# Substitutions in a minibinder against 5-hydroxyisourate hydrolase

The target is 5-hydroxyisourate hydrolase.

Target sequence: MSISTHVLDTMRGTPAAGLGVSLHRREPDGDWKEVAQAETDSDGRVGEMTNDELEPAEYRLEFDTRPYFERSGLSAFYPSVLVVFSFEGGHLHVPLLLTAYGYTTYKGT

Starting binder sequence: SPYLTPEQERLIARTLAEGFQQGIPERNVERAARFMLSTFAGERLSPEEIAALARRMRAEYRAIYEAIAARGGTLADFERLLQ

The predicted pose of the binder on its target:
């Protein structure tokens, strides 16, 4: 069981395809360690960030949003978008609605 | 709506209002509403029902947004109505 995401490009009204996403775990020393890297598919989804079993911890999704917008000729305010959350097991869905100047995220159901 | 918690509806309404304020095309703001509705209610509503609800919510919250703007109100005033 893992972490998934789904990204909508609200500026265009389309899925944000080809957007880089990395998953990091907070280590006991307070540092972050990258534990997965993926790219959104043609529907703007990452179905599972990793096939590995994830232990309960604080995790961070990092969305590589500036390169995404720049490929389309758009200037983006944020270099990336970071979403920190607690993972307690099972499956967790973390969607993102994205514009060049803002974003919305929430816990999926 | 029977398919959304009050908190979920407030999040969608806020997302719509922010899109209206930023001048995002109506069809793209409505697409954002469909995206969120699919997350919250996709197991209970068909894609057609989700599209219809998104259209209705966009129209309803556009009207509220315009009414507040006509009185010199702001997005903060819109958010207070969602409480």
């Amino acid at each position: 069981m893992s972490i998934s995401t789904h990204v909508l490009d609200t500026m265009r009204g389309t899925p944000a395809a080809g957007l880089g996403v990395s998953l990091h775990r907070r280590e006991p020393d307070g540092d972050w360690k990258e534990v997965a890297q993926a790219e959104t598919d043609s529907d703007g989804r990452v179905g599972e960030m990793t096939n590995d079993e994830l232990e309960p911890a604080e995790y961070r999704l990092e969305f590589d949003t500036r390169p995404y917008f720049e490929r389309s000729g758009l200037s983006a305010f944020y270099p990336s978008v970071l979403v920190v959350f607690s993972f307690e097991g099972g499956h967790l869905h973390v969607p993102l609605l994205l514009t060049a100047y803002g974003y919305t995220t929430y816990k999926g159901t | 709506s029977p398919y959304l918690t009050p908190e979920q509806e407030r999040l969608i309404a806020r997302t719509l209002a922010e899109g209206f304020q930023q001048g995002i095309p109506e069809r793209n703001v409505e697409r954002a509403a469909r995206f969120m509705l699919s997350t919250f209610a996709g197991e209970r509503l068909s894609p057609e029902e989700i599209a219809a609800l998104a259209r209705r919510m966009r129209a309803e919250y556009r009207a509220i947004y315009e009414a507040i703007a006509a009185r010199g109100g702001t997005l903060a005033d819109f958010e207070r109505l969602l409480q």

All structures and outcomes described here are computed predictions, not measurements, and real binding may differ.

## 1. T39D+I68L

In the starting binder, the first reference, T39 on helix 2 hydrogen-bonds to target Y106, lies against Y106 and G108, and bonds through its backbone to T109. Binder I68, on helix 3, makes no lasting target contact. T39D+I68L seems to help predicted binding, and both substitutions enter the reference.

D39 retains the contact with target Y106 and the backbone bond to T109, but gives up G108 and the hydrogen bond to Y106. L68 remains off the interface. These contacts do not explain the gain, and neither substitution can be credited alone.

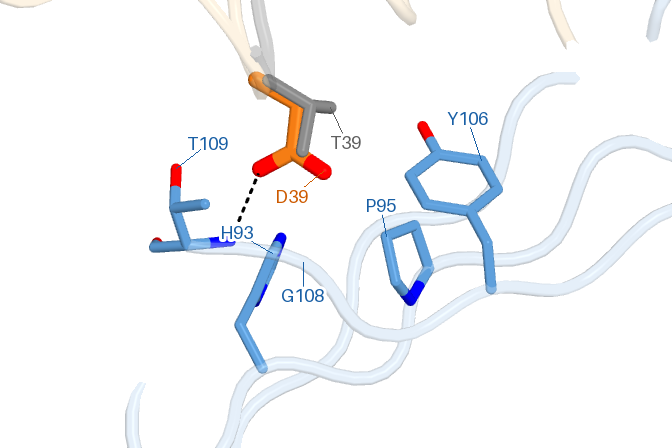
T39D, with the old side chain in gray, the new one in orange, and target H93, P95, Y106, G108 and T109 in blue. In every panel, a dashed line is a polar contact in that particular model; the text goes by what most predictions agree on, which may be fewer bonds.

## 2. L11E+D39S

Binder L11, on helix 1, and D39 both rest against target Y106. In summary, L11E+D39S is a large predicted setback, and the reference stands.

E11 no longer engages the target, whereas S39 hydrogen-bonds to target Y106 and adds a bond between its own backbone and that of T109. The extra bonds evidently do not compensate. The cost may come from removing a nonpolar neighbor of the tyrosine ring, from losing the charge at position 39, or from both.

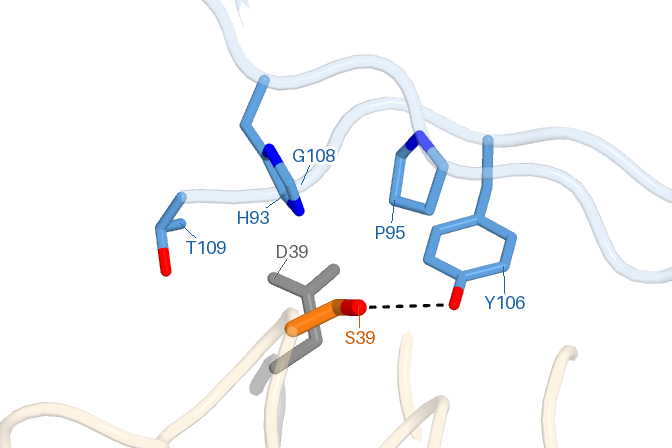
D39S with target H93, P95, Y106, G108 and T109.

## 3. F40S

Binder F40, on helix 2, also lies against target Y106. Following F40S, the binder is predicted to bind more weakly, so F40 stays.

S40 loses the tyrosine and only grazes target T109. A small polar side chain probably cannot replace the broad nonpolar surface that a phenyl ring offers to another aromatic ring.

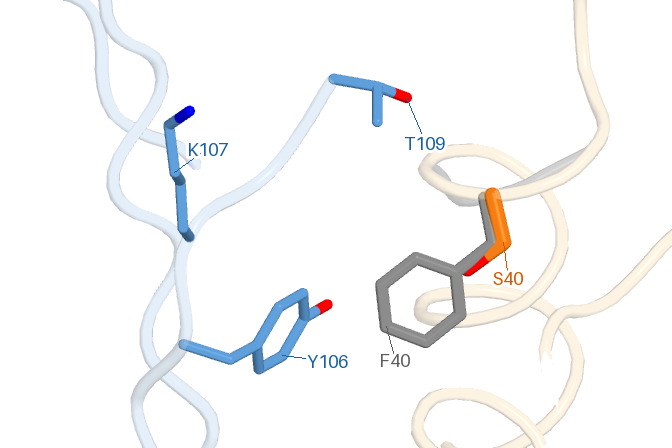
F40S with target Y106, K107 and T109.

## 4. F35Y+D39H

Binder F35, on helix 2, covers target strand residues H6, V7, L8 and L97 along with loop residue P95. One turn along, D39 meets target Y106 and T109. In the F35Y+D39H variant, the modelled hold on the target is far weaker, and neither substitution is kept.

Y35 retains only target H6 and L8. H39 hydrogen-bonds to target H6 and Y106 and spreads onto H93 and P95, while binder R31 trades target L8 for a bond to the G13 backbone. The added hydroxyl may suit the largely nonpolar patch poorly, or the histidine may crowd it while removing a useful charge; the effects cannot be separated.

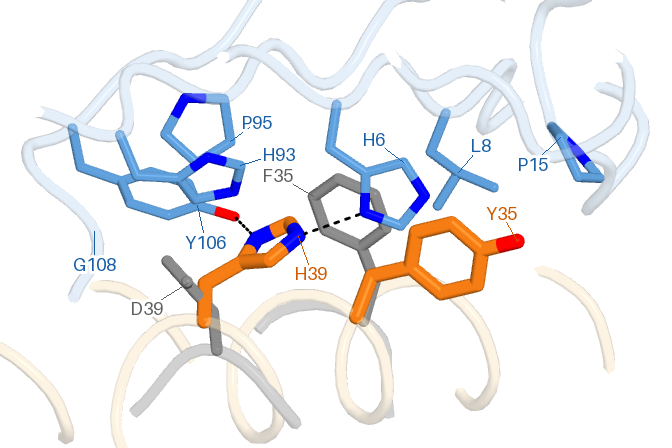
F35Y+D39H with target H6, L8, P15, H93, P95, Y106 and G108.

## 5. M36W

Binder M36, on helix 2, spans target L97 and Y106. M36W seems to hurt predicted binding severely and is set aside.

W36 keeps both partners and also reaches target P95, T104 and T105. Its neighbors shift, however: binder F35 exchanges target V7 for L96, and D39 leaves target Y106. The bulky, rigid indole probably disturbs the surrounding fit, even though it touches more of the target.

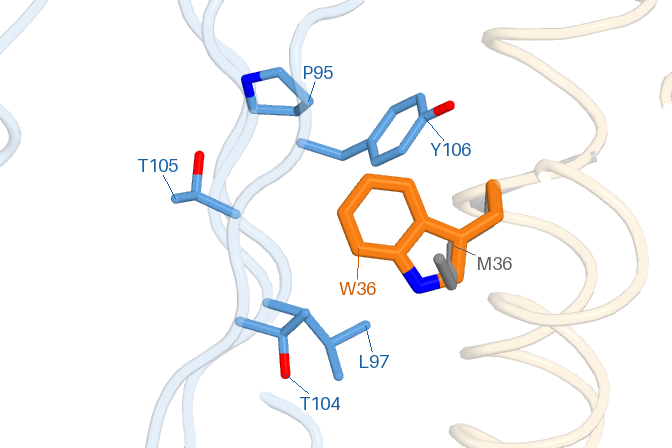
M36W with target P95, L97, T104, T105 and Y106.

## 6. E18D

Binder E18, on helix 1, has only a glancing contact with target T104. E18D amounts to a neutral change in the prediction, and the reference keeps E18.

The shorter aspartate preserves the charge but has no persistent target partner. The marginal contact therefore appears to contribute little.

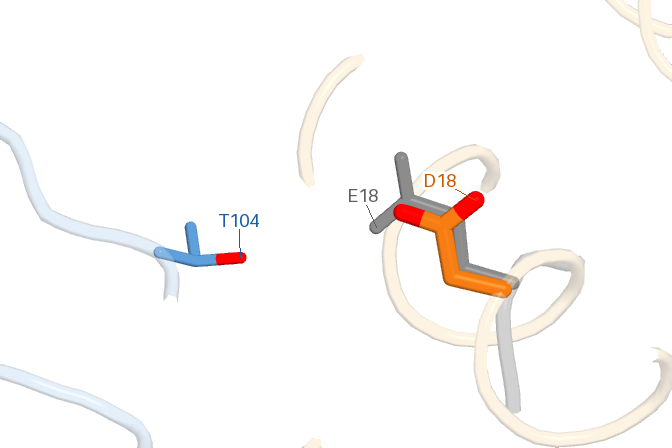
E18D with target T104.

## 7. I24S

Binder I24, in the loop between helices 1 and 2, leans on target loop residue T10. After I24S, the binder is expected to bind more weakly, and I24 is retained.

S24 loses its footing on the target, although binder D39 picks up target H93 and P95. The likely cost is the loss of nonpolar cover for target T10, whose methyl group suits an aliphatic partner.

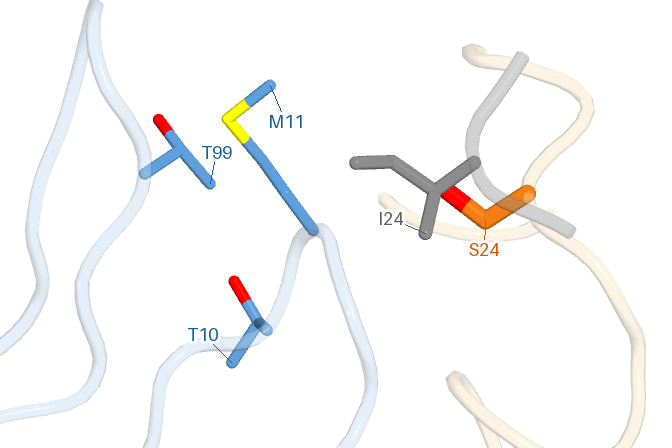
I24S with target T10, M11 and T99.

## 8. D39N

Binder D39 touches target Y106 and bonds through its backbone to T109; asparagine has nearly the same shape but no charge. In the D39N variant, the predicted hold on the target is much weaker, so D39 stays.

The binder cannot be placed reliably, leaving no new contacts to interpret. The result suggests that the carboxylate matters, which would also fit the paired designs containing D39S and D39H, although the contacts of the reference do not show why.

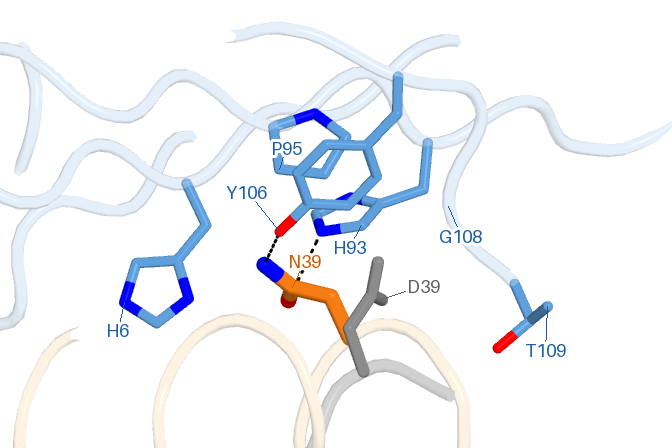
D39N with target H6, H93, P95, Y106, G108 and T109.

## 9. M36I

This design places a β-branched side chain where binder M36 bridges target L97 and Y106. M36I appears to harm computed binding greatly and is not adopted.

I36 reaches only target L97. Binder R31, F35 and D39 lose target L8, P95 and Y106, respectively, and D39 instead forms a hydrogen bond to target H6 and a salt bridge to R45. Together with M36W, this suggests that the site needs the slender, flexible reach of methionine, and that hydrophobicity alone is insufficient.

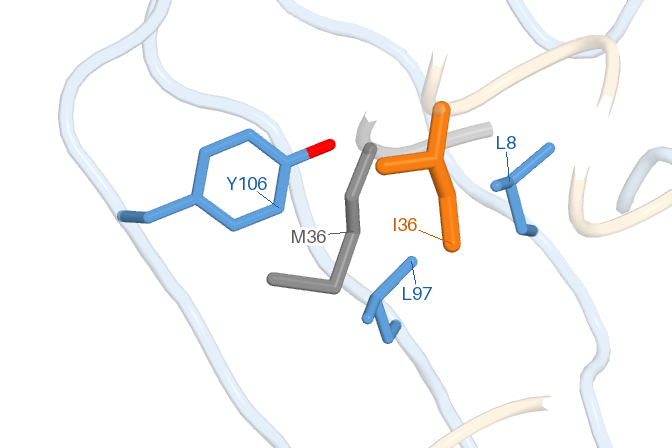
M36I with target L8, L97 and Y106.

## 10. S38E

Binder S38 sits on helix 2 beside D39 and has no regular contact with the target. Overall, S38E is a predicted improvement, and this design becomes the reference.

E38 does not engage the target either, but D39 gains a hydrogen bond to target T109 and leaves Y106. Glutamate favors helices more than serine does, and its charge could reorient the adjacent aspartate. The benefit thus seems indirect, and its cause is uncertain.

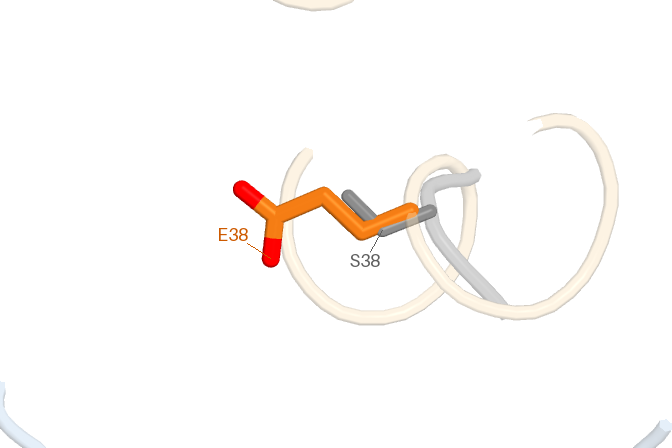
S38E, with no target residue near enough to be drawn.

## 11. F40T

Threonine here replaces binder F40, whose ring adjoins target Y106. Following F40T, the binder is predicted to bind more weakly than the reference, which is unchanged.

T40 merely brushes target T109. Binder D39 turns toward target P95 and Y106 and loses its side-chain bonds to T109. As with serine, a small hydroxyl-bearing residue seems unable to stand in for the ring.

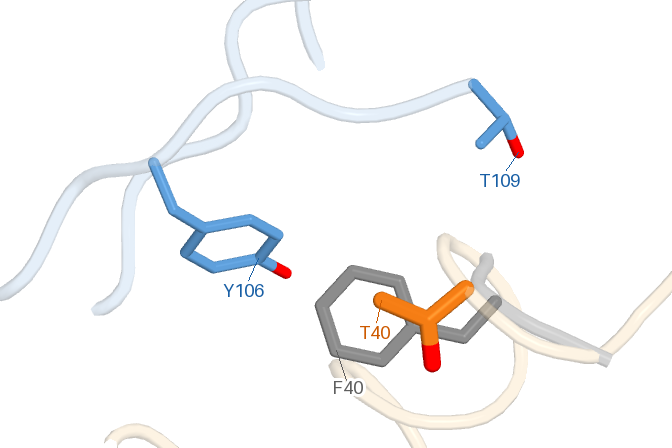
F40T with target Y106 and T109.

## 12. A32T

Binder A32, on helix 2, lies just within reach of target L8, T10 and L97. In the A32T variant, the computed hold on the target is weaker, and alanine is kept.

T32 presses more closely on target L8 and L97, while binder D39 exchanges its side-chain bonds to target T109 for bonds to H93 and Y106. Added bulk may displace the helix, and a hydroxyl is probably poorly accommodated beside leucines.

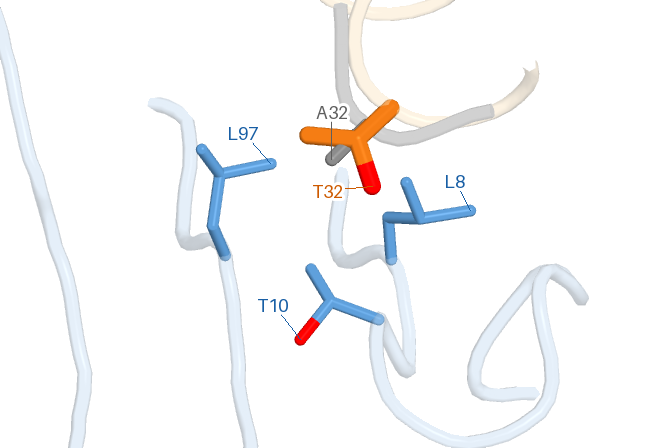
A32T with target L8, T10 and L97.

## 13. I24K+F40E

Both substitutions put charges in place of nonpolar binder residues: I24 next to target T10, and F40 next to target Y106. Taken together, I24K+F40E is a major predicted setback and is discarded.

K24 hydrogen-bonds to target T10, and E40 to the side chain and backbone of T109. Binder D39 yields its side-chain bonds to that residue, bonding instead to target H6 and H93 and forming a salt bridge with R45. The polar contacts probably fail to repay the loss of nonpolar burial, though each substitution's share is unknown.

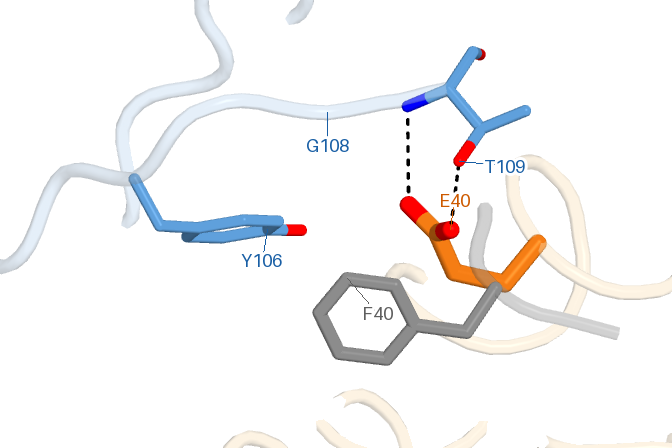
F40E with target Y106, G108 and T109.

## 14. G19L

Binder G19, on helix 1, has no side chain and no sustained target contact. G19L seems to help modelled binding and is carried into the reference.

L19 settles against target T10. Target T99 also joins the interface, forming a hydrogen bond with binder Q22 and touching binder I24. Leucine probably fills unused space beside these target loops, and replacing glycine may also stabilize the helix.

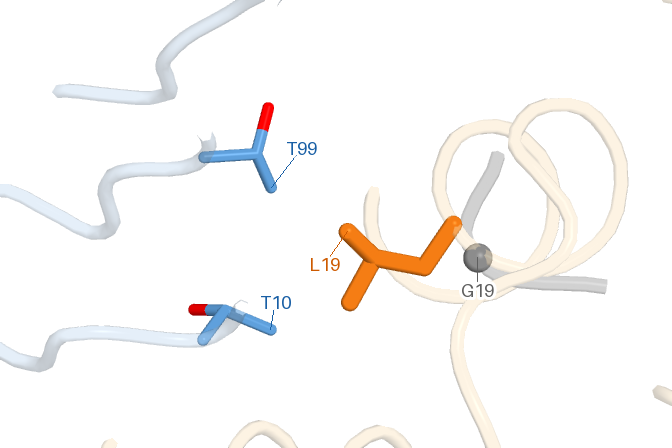
G19L with target T10 and T99.

## 15. Q22A

Binder Q22, on helix 1, now hydrogen-bonds to target T99. Following Q22A, the binder is expected to bind about as strongly as before, and the reference keeps Q22.

A22 makes no lasting contact with the target. The lost bond appears to be worth little, perhaps because water can satisfy the same groups equally well.

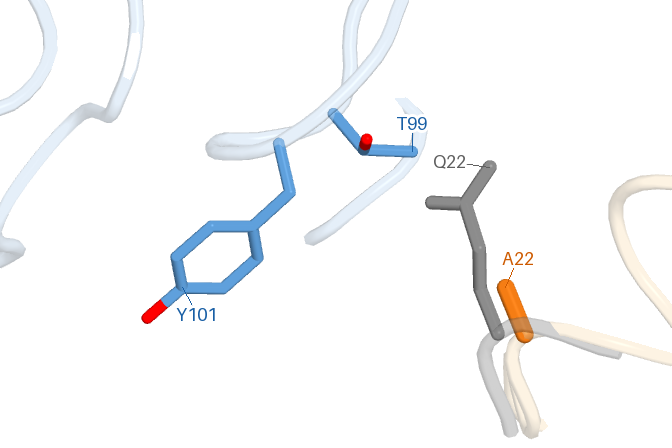
Q22A with target T99 and Y101.

## 16. L11Q+R31L

Binder L11 flanks target Y106, and R31, on helix 2, stretches across target L8 and G13. In the L11Q+R31L variant, the predicted hold on the target is weaker, and neither substitution is retained.

Q11 still meets target Y106, but L31 keeps only G13. Binder D39 returns to target Y106 and loses its bond to the T109 backbone. A more polar neighbor for the tyrosine or the shorter reach at position 31 could each be responsible.

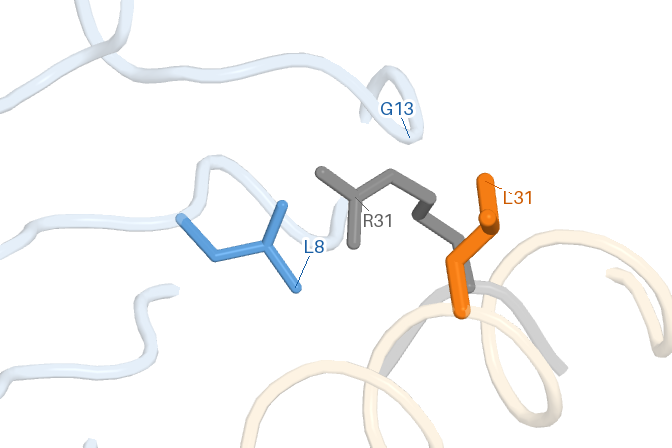
R31L with target L8 and G13.

## Final design and interface preferences

The best binder is design 14, which carries G19L+S38E+T39D+I68L. It is predicted to bind far better than the starting binder, and its interface is modelled with confidence.

Final binder sequence: SPYLTPEQERLIARTLAELFQQGIPERNVERAARFMLEDFAGERLSPEEIAALARRMRAEYRAIYEALAARGGTLADFERLLQ

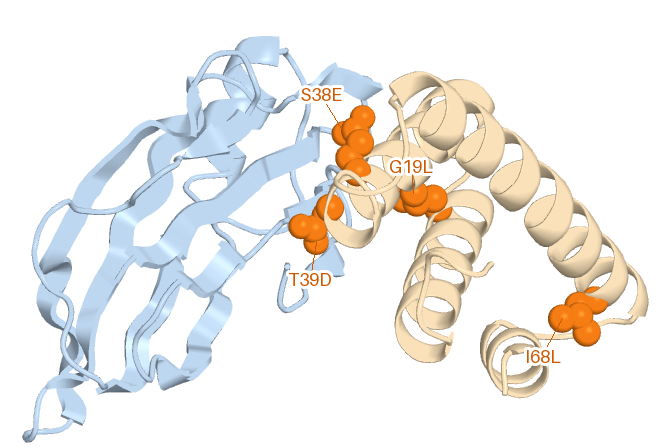
The final complex, with the target in pale blue, the binder in pale orange and the side chains that differ from the start as orange spheres.

The predictions favor a closely fitted nonpolar face on binder helix 2. F35 covers target H6, V7, L8, P95 and L97, flexible M36 bridges L97 and Y106, and position 32 does better as alanine than as threonine. Binder F40 and L11 give target Y106 large nonpolar neighbors. The evidence for F35 and L11, as for the long R31 side chain over target L8 and G13, comes only from contacts and paired substitutions.

Around this core, the predictions favor aliphatic side chains at binder positions 19 and 24, near target T10 and T99, along with aspartate at 39 facing target T109 and glutamate beside it at 38. Binder N28 bonds to the backbone of target T10 and M11, and binder T15 touches target T104, but neither position is varied. Binder positions 18 and 22 tolerate the shorter side chains tried.

The predictions disfavor bulky or β-branched replacements for binder M36, loss of the charge at 39, and small polar residues at 24 or 40, as well as charging those two positions together. They favor adding nonpolar surface where there is room over gaining hydrogen bonds or salt bridges at the expense of the existing fit.